# Designing a nanobody against phenylalanyl-tRNA synthetase subunit alpha

Our target is the alpha subunit of phenylalanyl-tRNA synthetase from Bacillaceae.

Target sequence: MRFEQFGFENMTGDLNRLDSLMSDYGLVRAEQWDYERVSYDRKFELKDGVFYLRVQGYAVEGDVGAHKAVIKLLVPLLGKHYYPHGLEYGEDEHFPSTLVKQCESVLAEIKKELDEFNGL

Starting nanobody, numbered sequentially along the chain: QVQLQESGGGLVQAGGSLRLSCAASGSVSNILDMGWYRQAPGKQRELVAAIFRNGRTNYANSVKGRFTISRDNAANTVYLQMNSLKPEDTAVYYCNVNFLDSRGTSRDYWGQGTQVTVSS

A model of the two together, with the target as the first chain:
């Protein structure tokens, strides 16, 4: 599932500010070997399966490995985990409606904080 | 294990007020967010309000300006102050709590629900 309604793809932010912001909502930056890309993930372990809310981005300035980067964000994703193959985001995936509403609530607040960064 | 105890529901006339409480007990460290959902007969469960660990709040459009979510971190308790109640607010109200476990996984818990009935 994609959350295109928030406009994350128009947003940039300092890596350290993004790390702090995302952690308040339980999105943890994936352990990374890539100096250009980031993924902020919140894992949901539900009766219906394992799901990830994922906010990805890439460095438009600097270096992620050195914690000196400006990150451009991508459209947020909700994926269902299929062991061992990974996440499925497709239209034919069934996502619990309460999980979707929770993810929308989380993303709305993150977007407000991102807007504040740009309005500062 | 986490257990949720909801209270404060009941019958009230339109225009009246109620205050819902939900106390979390057990292994309750690392609470990310707490919220209230409601479900009327024949309807899907909908988000009413959420409060995040940084103190930010989110509300459904139908309750903005009438309902206030708050939390007492020392008591691990979330509150919903419901003012200017309408017959449309009649539903079972459910507490939801999300926390990070020792593995960094978000886990959700639901209360049993409390009935709110608003008479005309």
């Amino acid at each position: 599932m994609r959350f295109e309604q928030f406009g994350f793809e128009n947003m940039t932010g300092d890596l350290n500010r993004l790390d702090s912001l995302m952690s308040d909502y339980g999105l943890v930056r994936a352990e990374q070997w890539d100096y250009e890309r980031v993924s902020y993930d919140r894992k949901f372990e539900l009766k219906d399966g394992v799901f990830y809310l994922r906010v990805q981005g890439y460095a438009v300035e600097g270096d992620v490995g050195a914690h000196k980067a400006v990150i451009k964000l991508l459209v947020p994703l909700l994926g269902k985990h299929y062991y061992p193959h990974g996440l499925e985001y497709g239209e034919d995936e069934h996502f619990p409606s309460t999980l979707v509403k929770q993810c929308e609530s989380v993303l709305a607040e993150i977007k407000k904080e991102l807007d504040e960064f740009n309005g500062l | 294990q986490v257990q949720l105890q909801e209270s404060g529901g009941g019958l009230v006339q339109a225009g009246g007020s109620l205050r819902l409480s939900c106390a979390a007990s057990g292994s309750v460290s690392n609470i990310l967010d707490m919220g209230w959902y409601r479900q009327a007969p024949g309807k899907q469960r909908e988000l009413v309000a959420a409060i995040f660990r940084n103190g930010r709040t989110n509300y459904a459009n139908s309750v903005k300006g009438r309902f206030t979510i708050s939390r007492d971190n020392a008591a691990n308790t979330v509150y919903l102050q419901m003012n200017s109640l309408k017959p449309e607010d009649t539903a079972v109200y459910y507490c939801n709590v999300n926390f990070l476990d020792s593995r960094g996984t978000s886990r959700d818990y639901w209360g049993q629900g409390t009935q709110v009935t608003v008479s005309s």

Every structure here, and every gain, loss or lack of effect, is a computational estimate rather than a measurement.

## Step 1: R103→L

We begin in the nanobody's CDR3, where R103 forms a salt bridge with the target's E45. The arginine becomes leucine.

This mutation is expected to hurt. Leucine finds no lasting contact, and elsewhere the binder's N54 stops resting against target D24. The binder's D101 is no longer near the like-charged E45, but any relief apparently fails to pay for the salt bridge. The starting sequence remains our working design.

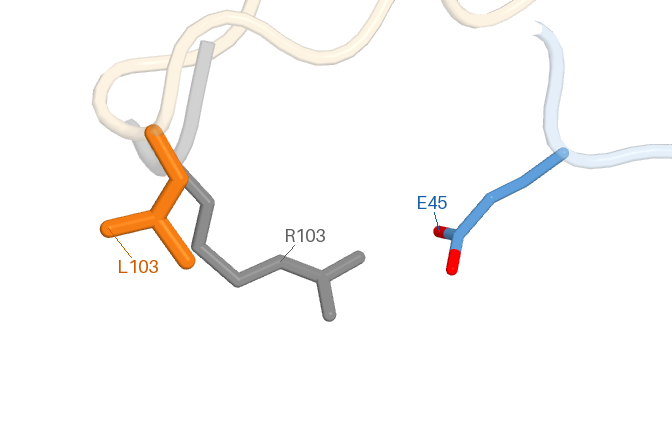
R103→L beside target E45, with the old side chain in gray, the new one in orange and the target in blue. Each close-up shows one of several predicted models, with close polar atoms joined by dashes; some don't hold up in repeat predictions, and the text doesn't count them.

## Step 2: R56→V

Over in CDR2, R56 pairs its charge with E109, E113 and E116 on a target helix, and also lies against E113. Suppose it becomes valine.

By the model, the nanobody is now far less likely to bind. It cannot be placed reliably on the target, so we have no new contacts to inspect. Presumably a short hydrocarbon offers this acidic patch neither the reach nor the charge of arginine.

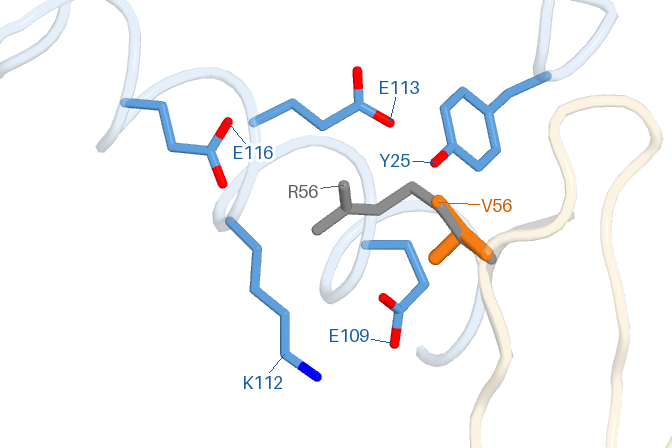
R56→V with target Y25, E109, K112, E113 and E116.

## Step 3: L32→R

In CDR1, L32 rests on G26, a loop residue of the target. This step puts arginine there.

The change is expected to hurt badly, and no convincing complex emerges. Glycine lets a neighbor come right up to the backbone, which may leave little room for a long, charged side chain. The target's nearby R42 could also repel it.

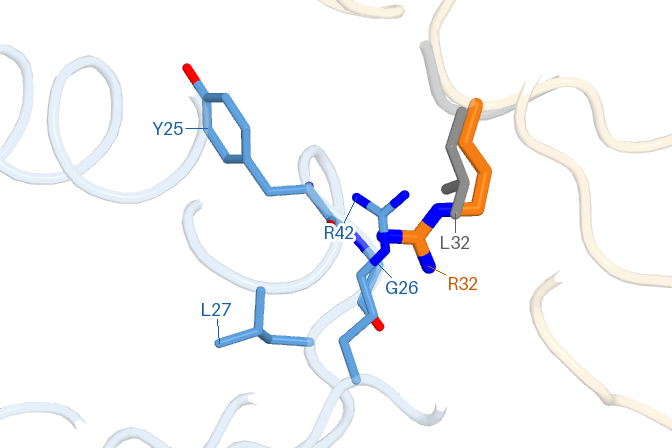
L32→R, overlaid on the earlier design's pose, with target Y25, G26, L27 and R42.

## Step 4: T105→V

Back in CDR3, T105 lies against K43 and E45 on a target strand. Valine keeps its branched shape and exchanges the hydroxyl for a methyl group.

This is expected to help, and V105 joins the working design. It touches the same residues, while the binder's R53 gains a hydrogen bond to the backbone of target D24, and the binder's D101 no longer sits close to E45. Why would a nonpolar group suit charged neighbors? Lysine and glutamate have hydrocarbon stems, and valine may fit against those better.

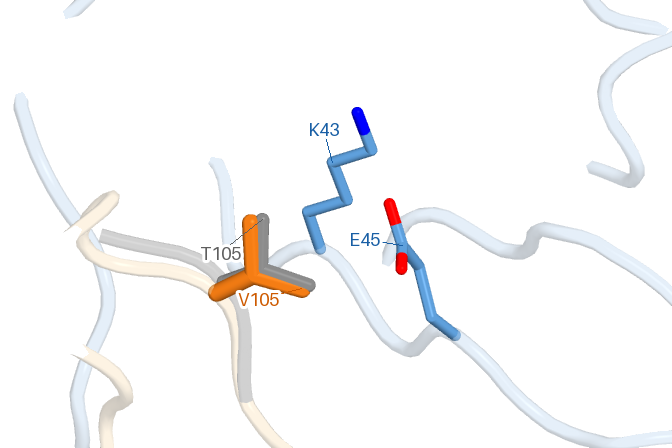
T105→V with target K43 and E45.

## Step 5: R107→Y

A little further along CDR3, R107 makes its own salt bridge to target E45. Here it becomes tyrosine.

The model makes binding much less likely. Tyrosine only grazes E45. The binder's S106 gains a hydrogen bond to the backbone of target K43 but comes off target F44, and the binder's R53 loses its new bond to target D24. Together with step 1, this suggests that E45 favors positive partners.

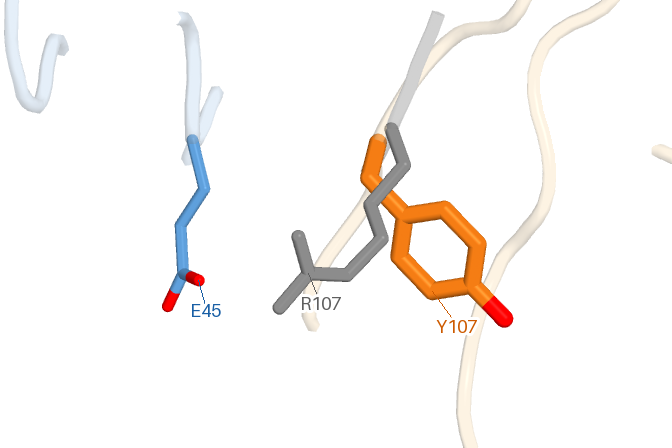
R107→Y beside target E45.

## Step 6: R53→L

Now consider R53 itself, in CDR2. It hydrogen-bonds to the backbone of target S23 and D24 and leans on D24. The mutation is to leucine.

We can expect this to hurt a great deal. Only a glancing contact with D24 survives. Leucine's side chain cannot donate hydrogen bonds, which probably makes it a poor match for backbone oxygens beside an acidic residue.

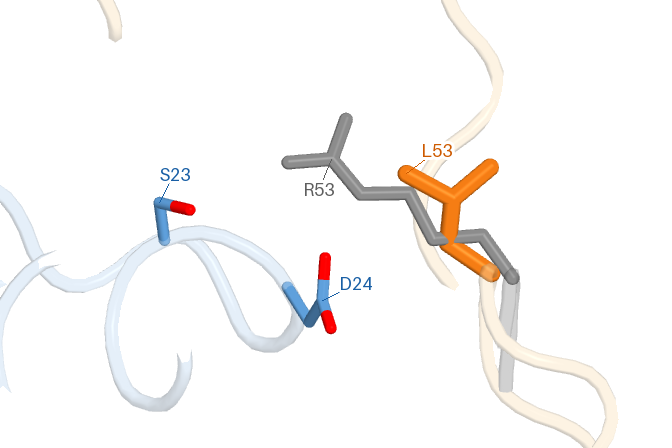
R53→L with target S23 and D24.

## Step 7: N98→D

N98, in CDR3, forms a hydrogen bond with the target's Q102. Aspartate has nearly the same shape and carries a negative charge.

The variant is far less likely to bind, by the model. Yet D98 keeps the bond to Q102 and adds a salt bridge to target R42, while the binder's R53 loses its bond to the target's D24 backbone. These contacts hardly explain so large a drop. Perhaps taking the new charge out of water costs more than the salt bridge returns.

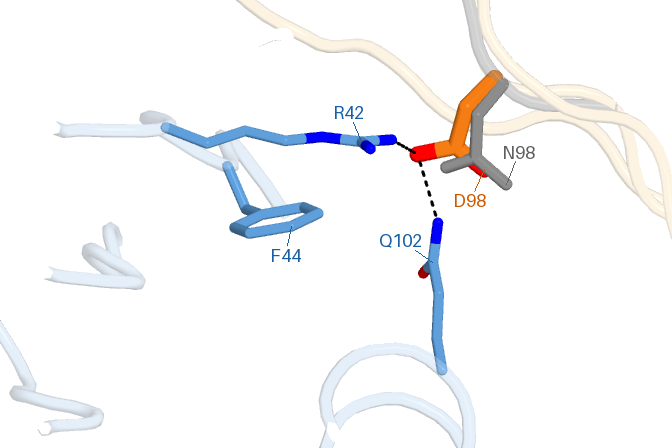
N98→D with target R42, F44 and Q102.

## Step 8: L32→F

We return to the binder's L32, still sitting against target G26, and make it phenylalanine.

The predicted effect is to hurt severely, with no dependable placement of the nanobody. Phenylalanine is hydrophobic, like leucine, so charge cannot be the whole story at this position. Excess bulk would account for both this result and the arginine in step 3.

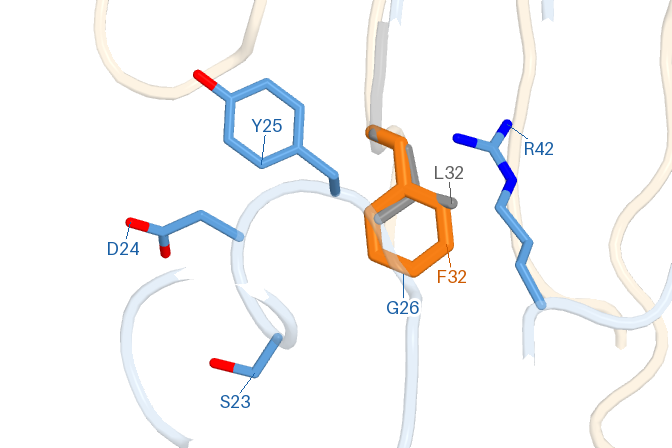
L32→F, overlaid on the earlier design's pose, with target S23, D24, Y25, G26 and R42.

## Step 9: N54→D

In CDR2, N54 hydrogen-bonds to the target's Y25 and E113. What happens when its amide becomes the acid, aspartate?

Binding becomes much less likely in the model, which cannot settle on a complex. Asparagine can donate a hydrogen bond to glutamate, and aspartate normally cannot. The mutation probably removes that donor while bringing negative charge close to target D24 and E113.

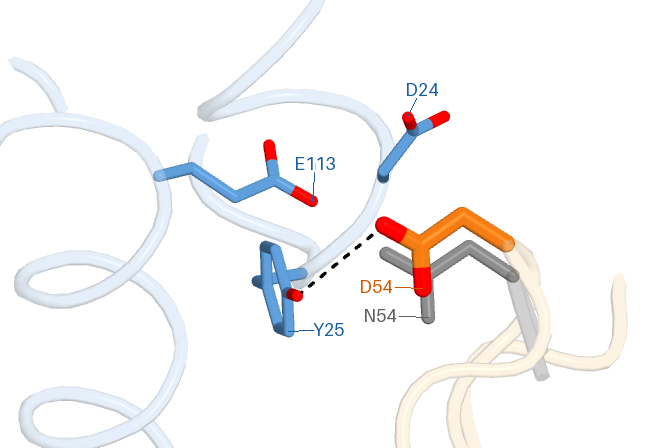
N54→D with target D24, Y25 and E113.

## Step 10: S106→G

S106 holds CDR3 alongside the target strand. Its backbone pairs with that of target K43 and E45, it hydrogen-bonds to R42, and it nestles against R42 and F44. Glycine removes its side chain.

That is expected to hurt greatly, and the nanobody's position becomes uncertain. Glycine could in principle make the same backbone bonds. The likely trouble is the loss of side-chain contacts, the added flexibility of the loop, or both.

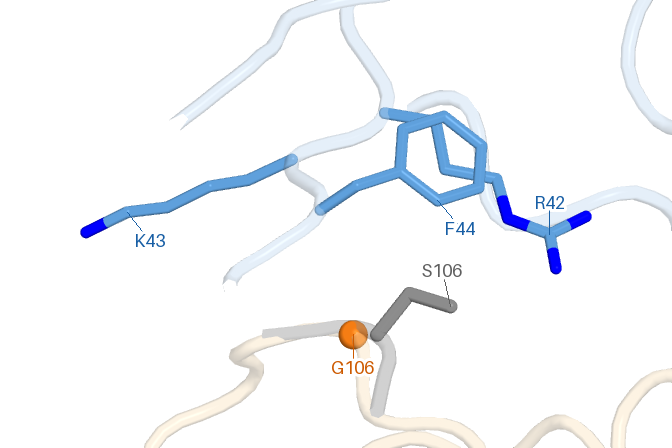
S106→G with target R42, K43 and F44.

## Step 11: R103→E

The binder's R103 still has its salt bridge to target E45. This time glutamate replaces it, reversing the charge.

By the model, this nanobody is less likely to bind. E103 holds no stable contact with the target. Leucine and glutamate thus give similar results, which points to the missing salt bridge as their shared cost. The glutamate may simply turn away and escape much of the repulsion.

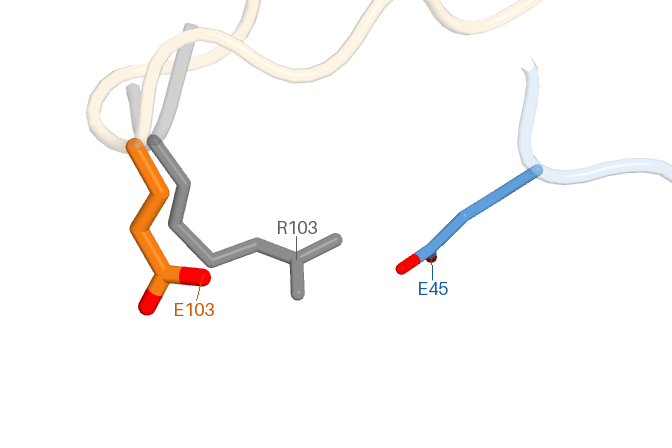
R103→E beside target E45.

## Step 12: N96→D

At the base of CDR3, N96 only brushes the target's Q102. It becomes aspartate.

The mutation is expected to hurt substantially. D96 does form a hydrogen bond to Q102, but the binder's R53 loses its bond to the target's D24 backbone, and framework residue W110 lifts off target T98. As in step 7, an acid near Q102 gains a local contact while the design as a whole suffers, possibly because this region accommodates extra charge poorly.

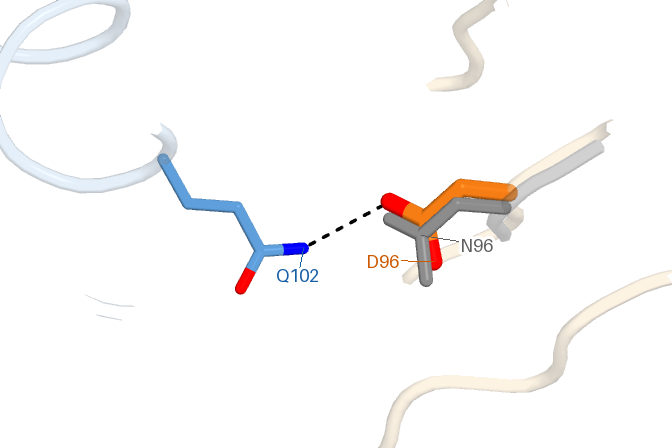
N96→D beside target Q102.

## Step 13: F52→Y

F52, in CDR2, sets its ring against the target's Y25, V106 and E109. Tyrosine adds a hydroxyl to the tip of that ring.

This small addition leaves the nanobody far less likely to bind, by the model. We get no trustworthy arrangement to examine. One reading is that the ring occupies a snug site, where a hydroxyl finds neither room nor a partner.

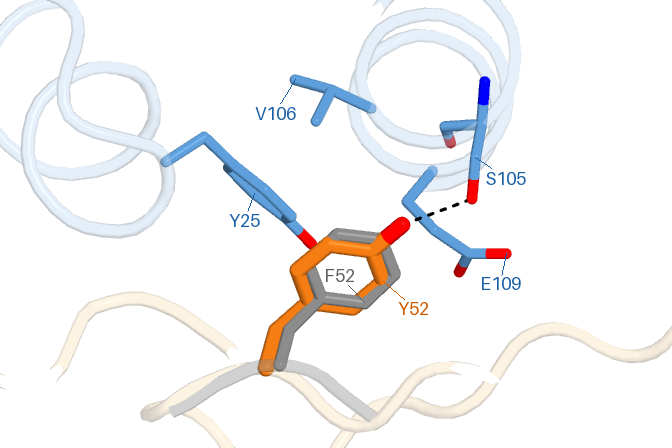
F52→Y with target Y25, S105, V106 and E109.

## Step 14: D33→E

In CDR1, D33 forms a salt bridge with the target's R42. Glutamate keeps the charge and lengthens the side chain by one carbon.

The model finds this variant more likely to bind, so the working design now carries E33 along with V105. The salt bridge to R42 remains, and the contacts alone do not explain the gain. The extra reach may let the charges meet with less strain.

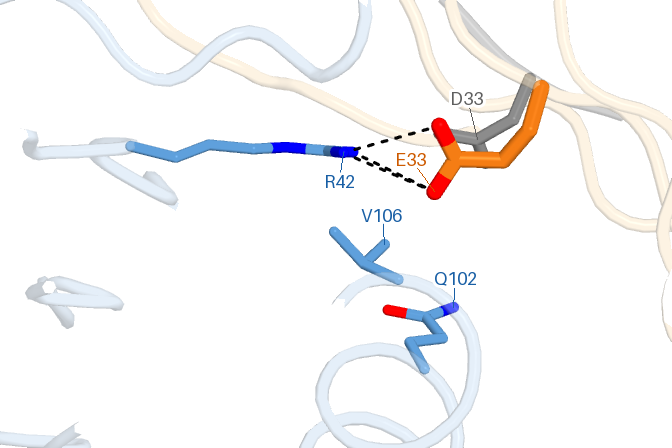
D33→E with target R42, Q102 and V106.

## Step 15: R56→Q

In this working design, the binder's R56 lies along target E113 and forms a salt bridge with E116. Its replacement is glutamine, which is polar and fairly long, but neutral.

The exchange is expected to hurt. Glutamine makes only faint contact with target Y25, E109, K112 and E113, and the salt bridge is gone. The setback is milder than with valine, though the backgrounds differ. Both results suggest that this helix favors a long, positively charged partner.

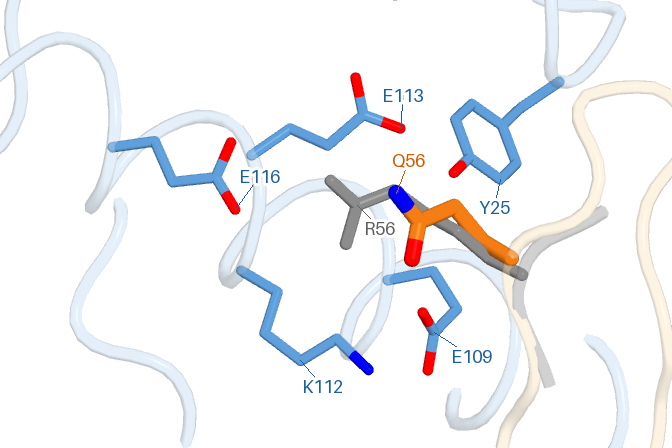
R56→Q with target Y25, E109, K112, E113 and E116.

## Step 16: L32→F

The binder's L32 now touches target Y25 and R42 as well as G26. Phenylalanine goes in again, this time with E33 as its neighbor in CDR1.

Once more it is expected to hurt badly, and the model offers no reliable bound arrangement. Lengthening the residue next door has apparently made no room for an aromatic ring.

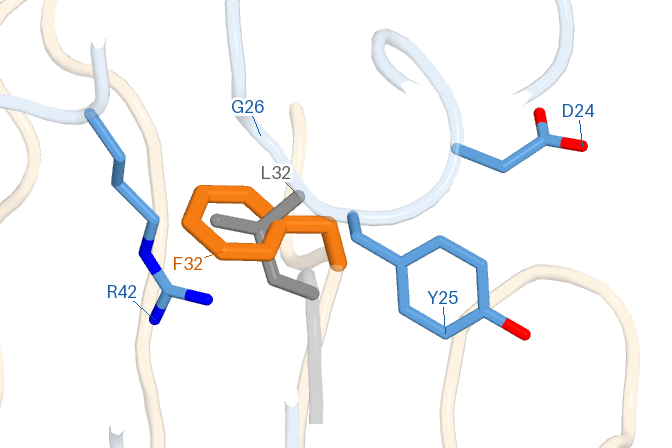
L32→F with target D24, Y25, G26 and R42.

## Step 17: L32→I

Stay with that leucine, tucked against target Y25, G26 and R42. Isoleucine has the same atoms, with the branch moved closer to the backbone.

By the model, binding is much less likely. I32 touches the same target residues, and the visible loss is that the binder's R53 no longer leans on target D24. That seems too little to explain the size of the effect. Still, the mutations at position 32 together suggest that shape matters as well as bulk.

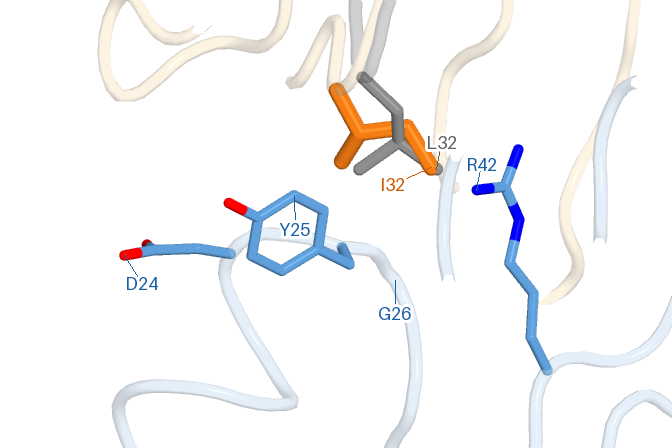
L32→I with target D24, Y25, G26 and R42.

## Step 18: F52→W

The binder's F52 now sits among target Y25, S105, V106 and E109. Tryptophan gives it a larger, double ring.

This is expected to hurt considerably, and the predicted complex is too uncertain to read. As with tyrosine, the ring may have outgrown the space between the target's helices.

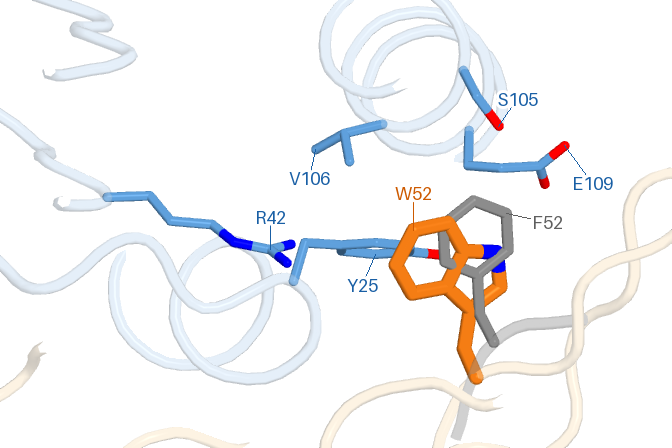
F52→W with target Y25, R42, S105, V106 and E109.

## Step 19: F52→T

Take the same phenylalanine, against target Y25, S105, V106 and E109, and make it threonine, which is small and polar.

The model judges this nanobody far less likely to bind and finds no clear placement for it. Threonine probably leaves empty the space that the ring fills. With larger and smaller residues both faring poorly, phenylalanine looks closely matched to the site.

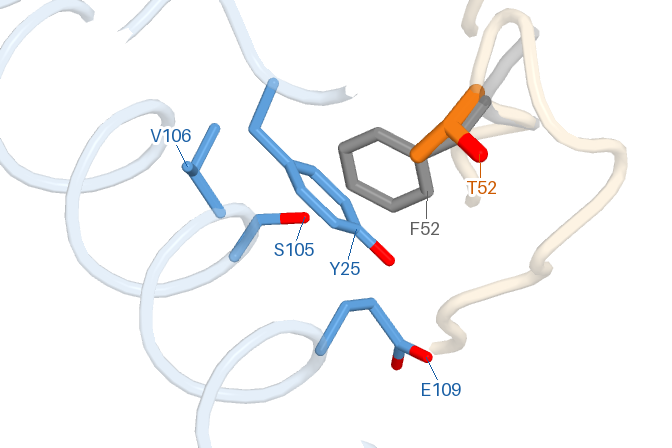
F52→T, overlaid on the earlier design's pose, with target Y25, S105, V106 and E109.

## What this target wants from a binder

The best design overall carries T105→V and D33→E. By the model, it is far more likely to bind than the starting nanobody, and its interface is predicted with confidence.

Final sequence: QVQLQESGGGLVQAGGSLRLSCAASGSVSNILEMGWYRQAPGKQRELVAAIFRNGRTNYANSVKGRFTISRDNAANTVYLQMNSLKPEDTAVYYCNVNFLDSRGVSRDYWGQGTQVTVSS

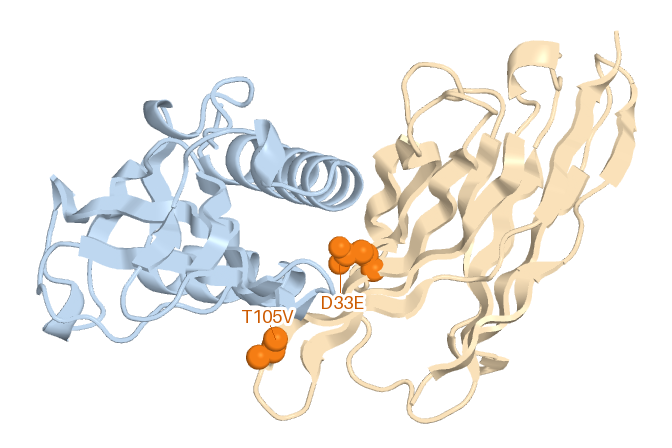
The whole final complex, with the target in pale blue, the binder in pale orange and the side chains from D33→E and T105→V as orange spheres.

So what do the predictions favor? First, they favor complementary charge. The binder's R103 and R107 meet target E45, its R56 reaches the acidic helix at E116, and its E33 pairs with target R42, where glutamate is preferred to aspartate.

Second, they favor closely fitted nonpolar side chains: leucine at binder position 32 against target Y25, G26 and R42, phenylalanine at 52 between target Y25 and the helix around V106, and valine at 105 across target K43 and E45.

Third, they favor keeping the hydrogen bonds. The binder's S106 pairs with the target strand, and its R53 holds the backbone of target S23 and D24. Neutral asparagines at binder positions 54, 58 and 96 reach target Y25 and E113, E109, and Q102, respectively. The framework's R45 and W110 also rest on target T98, though these two, like N58, go untested.

The predictions argue against removing the arginines in CDR2 and CDR3, reshaping L32 or F52, trimming S106 to glycine, or turning N54, N96 or N98 into aspartate, even when that adds a contact. The changes expected to help are conservative ones that keep their existing partners, but as L32→I and F52→Y show, even a small change can be expected to hurt badly.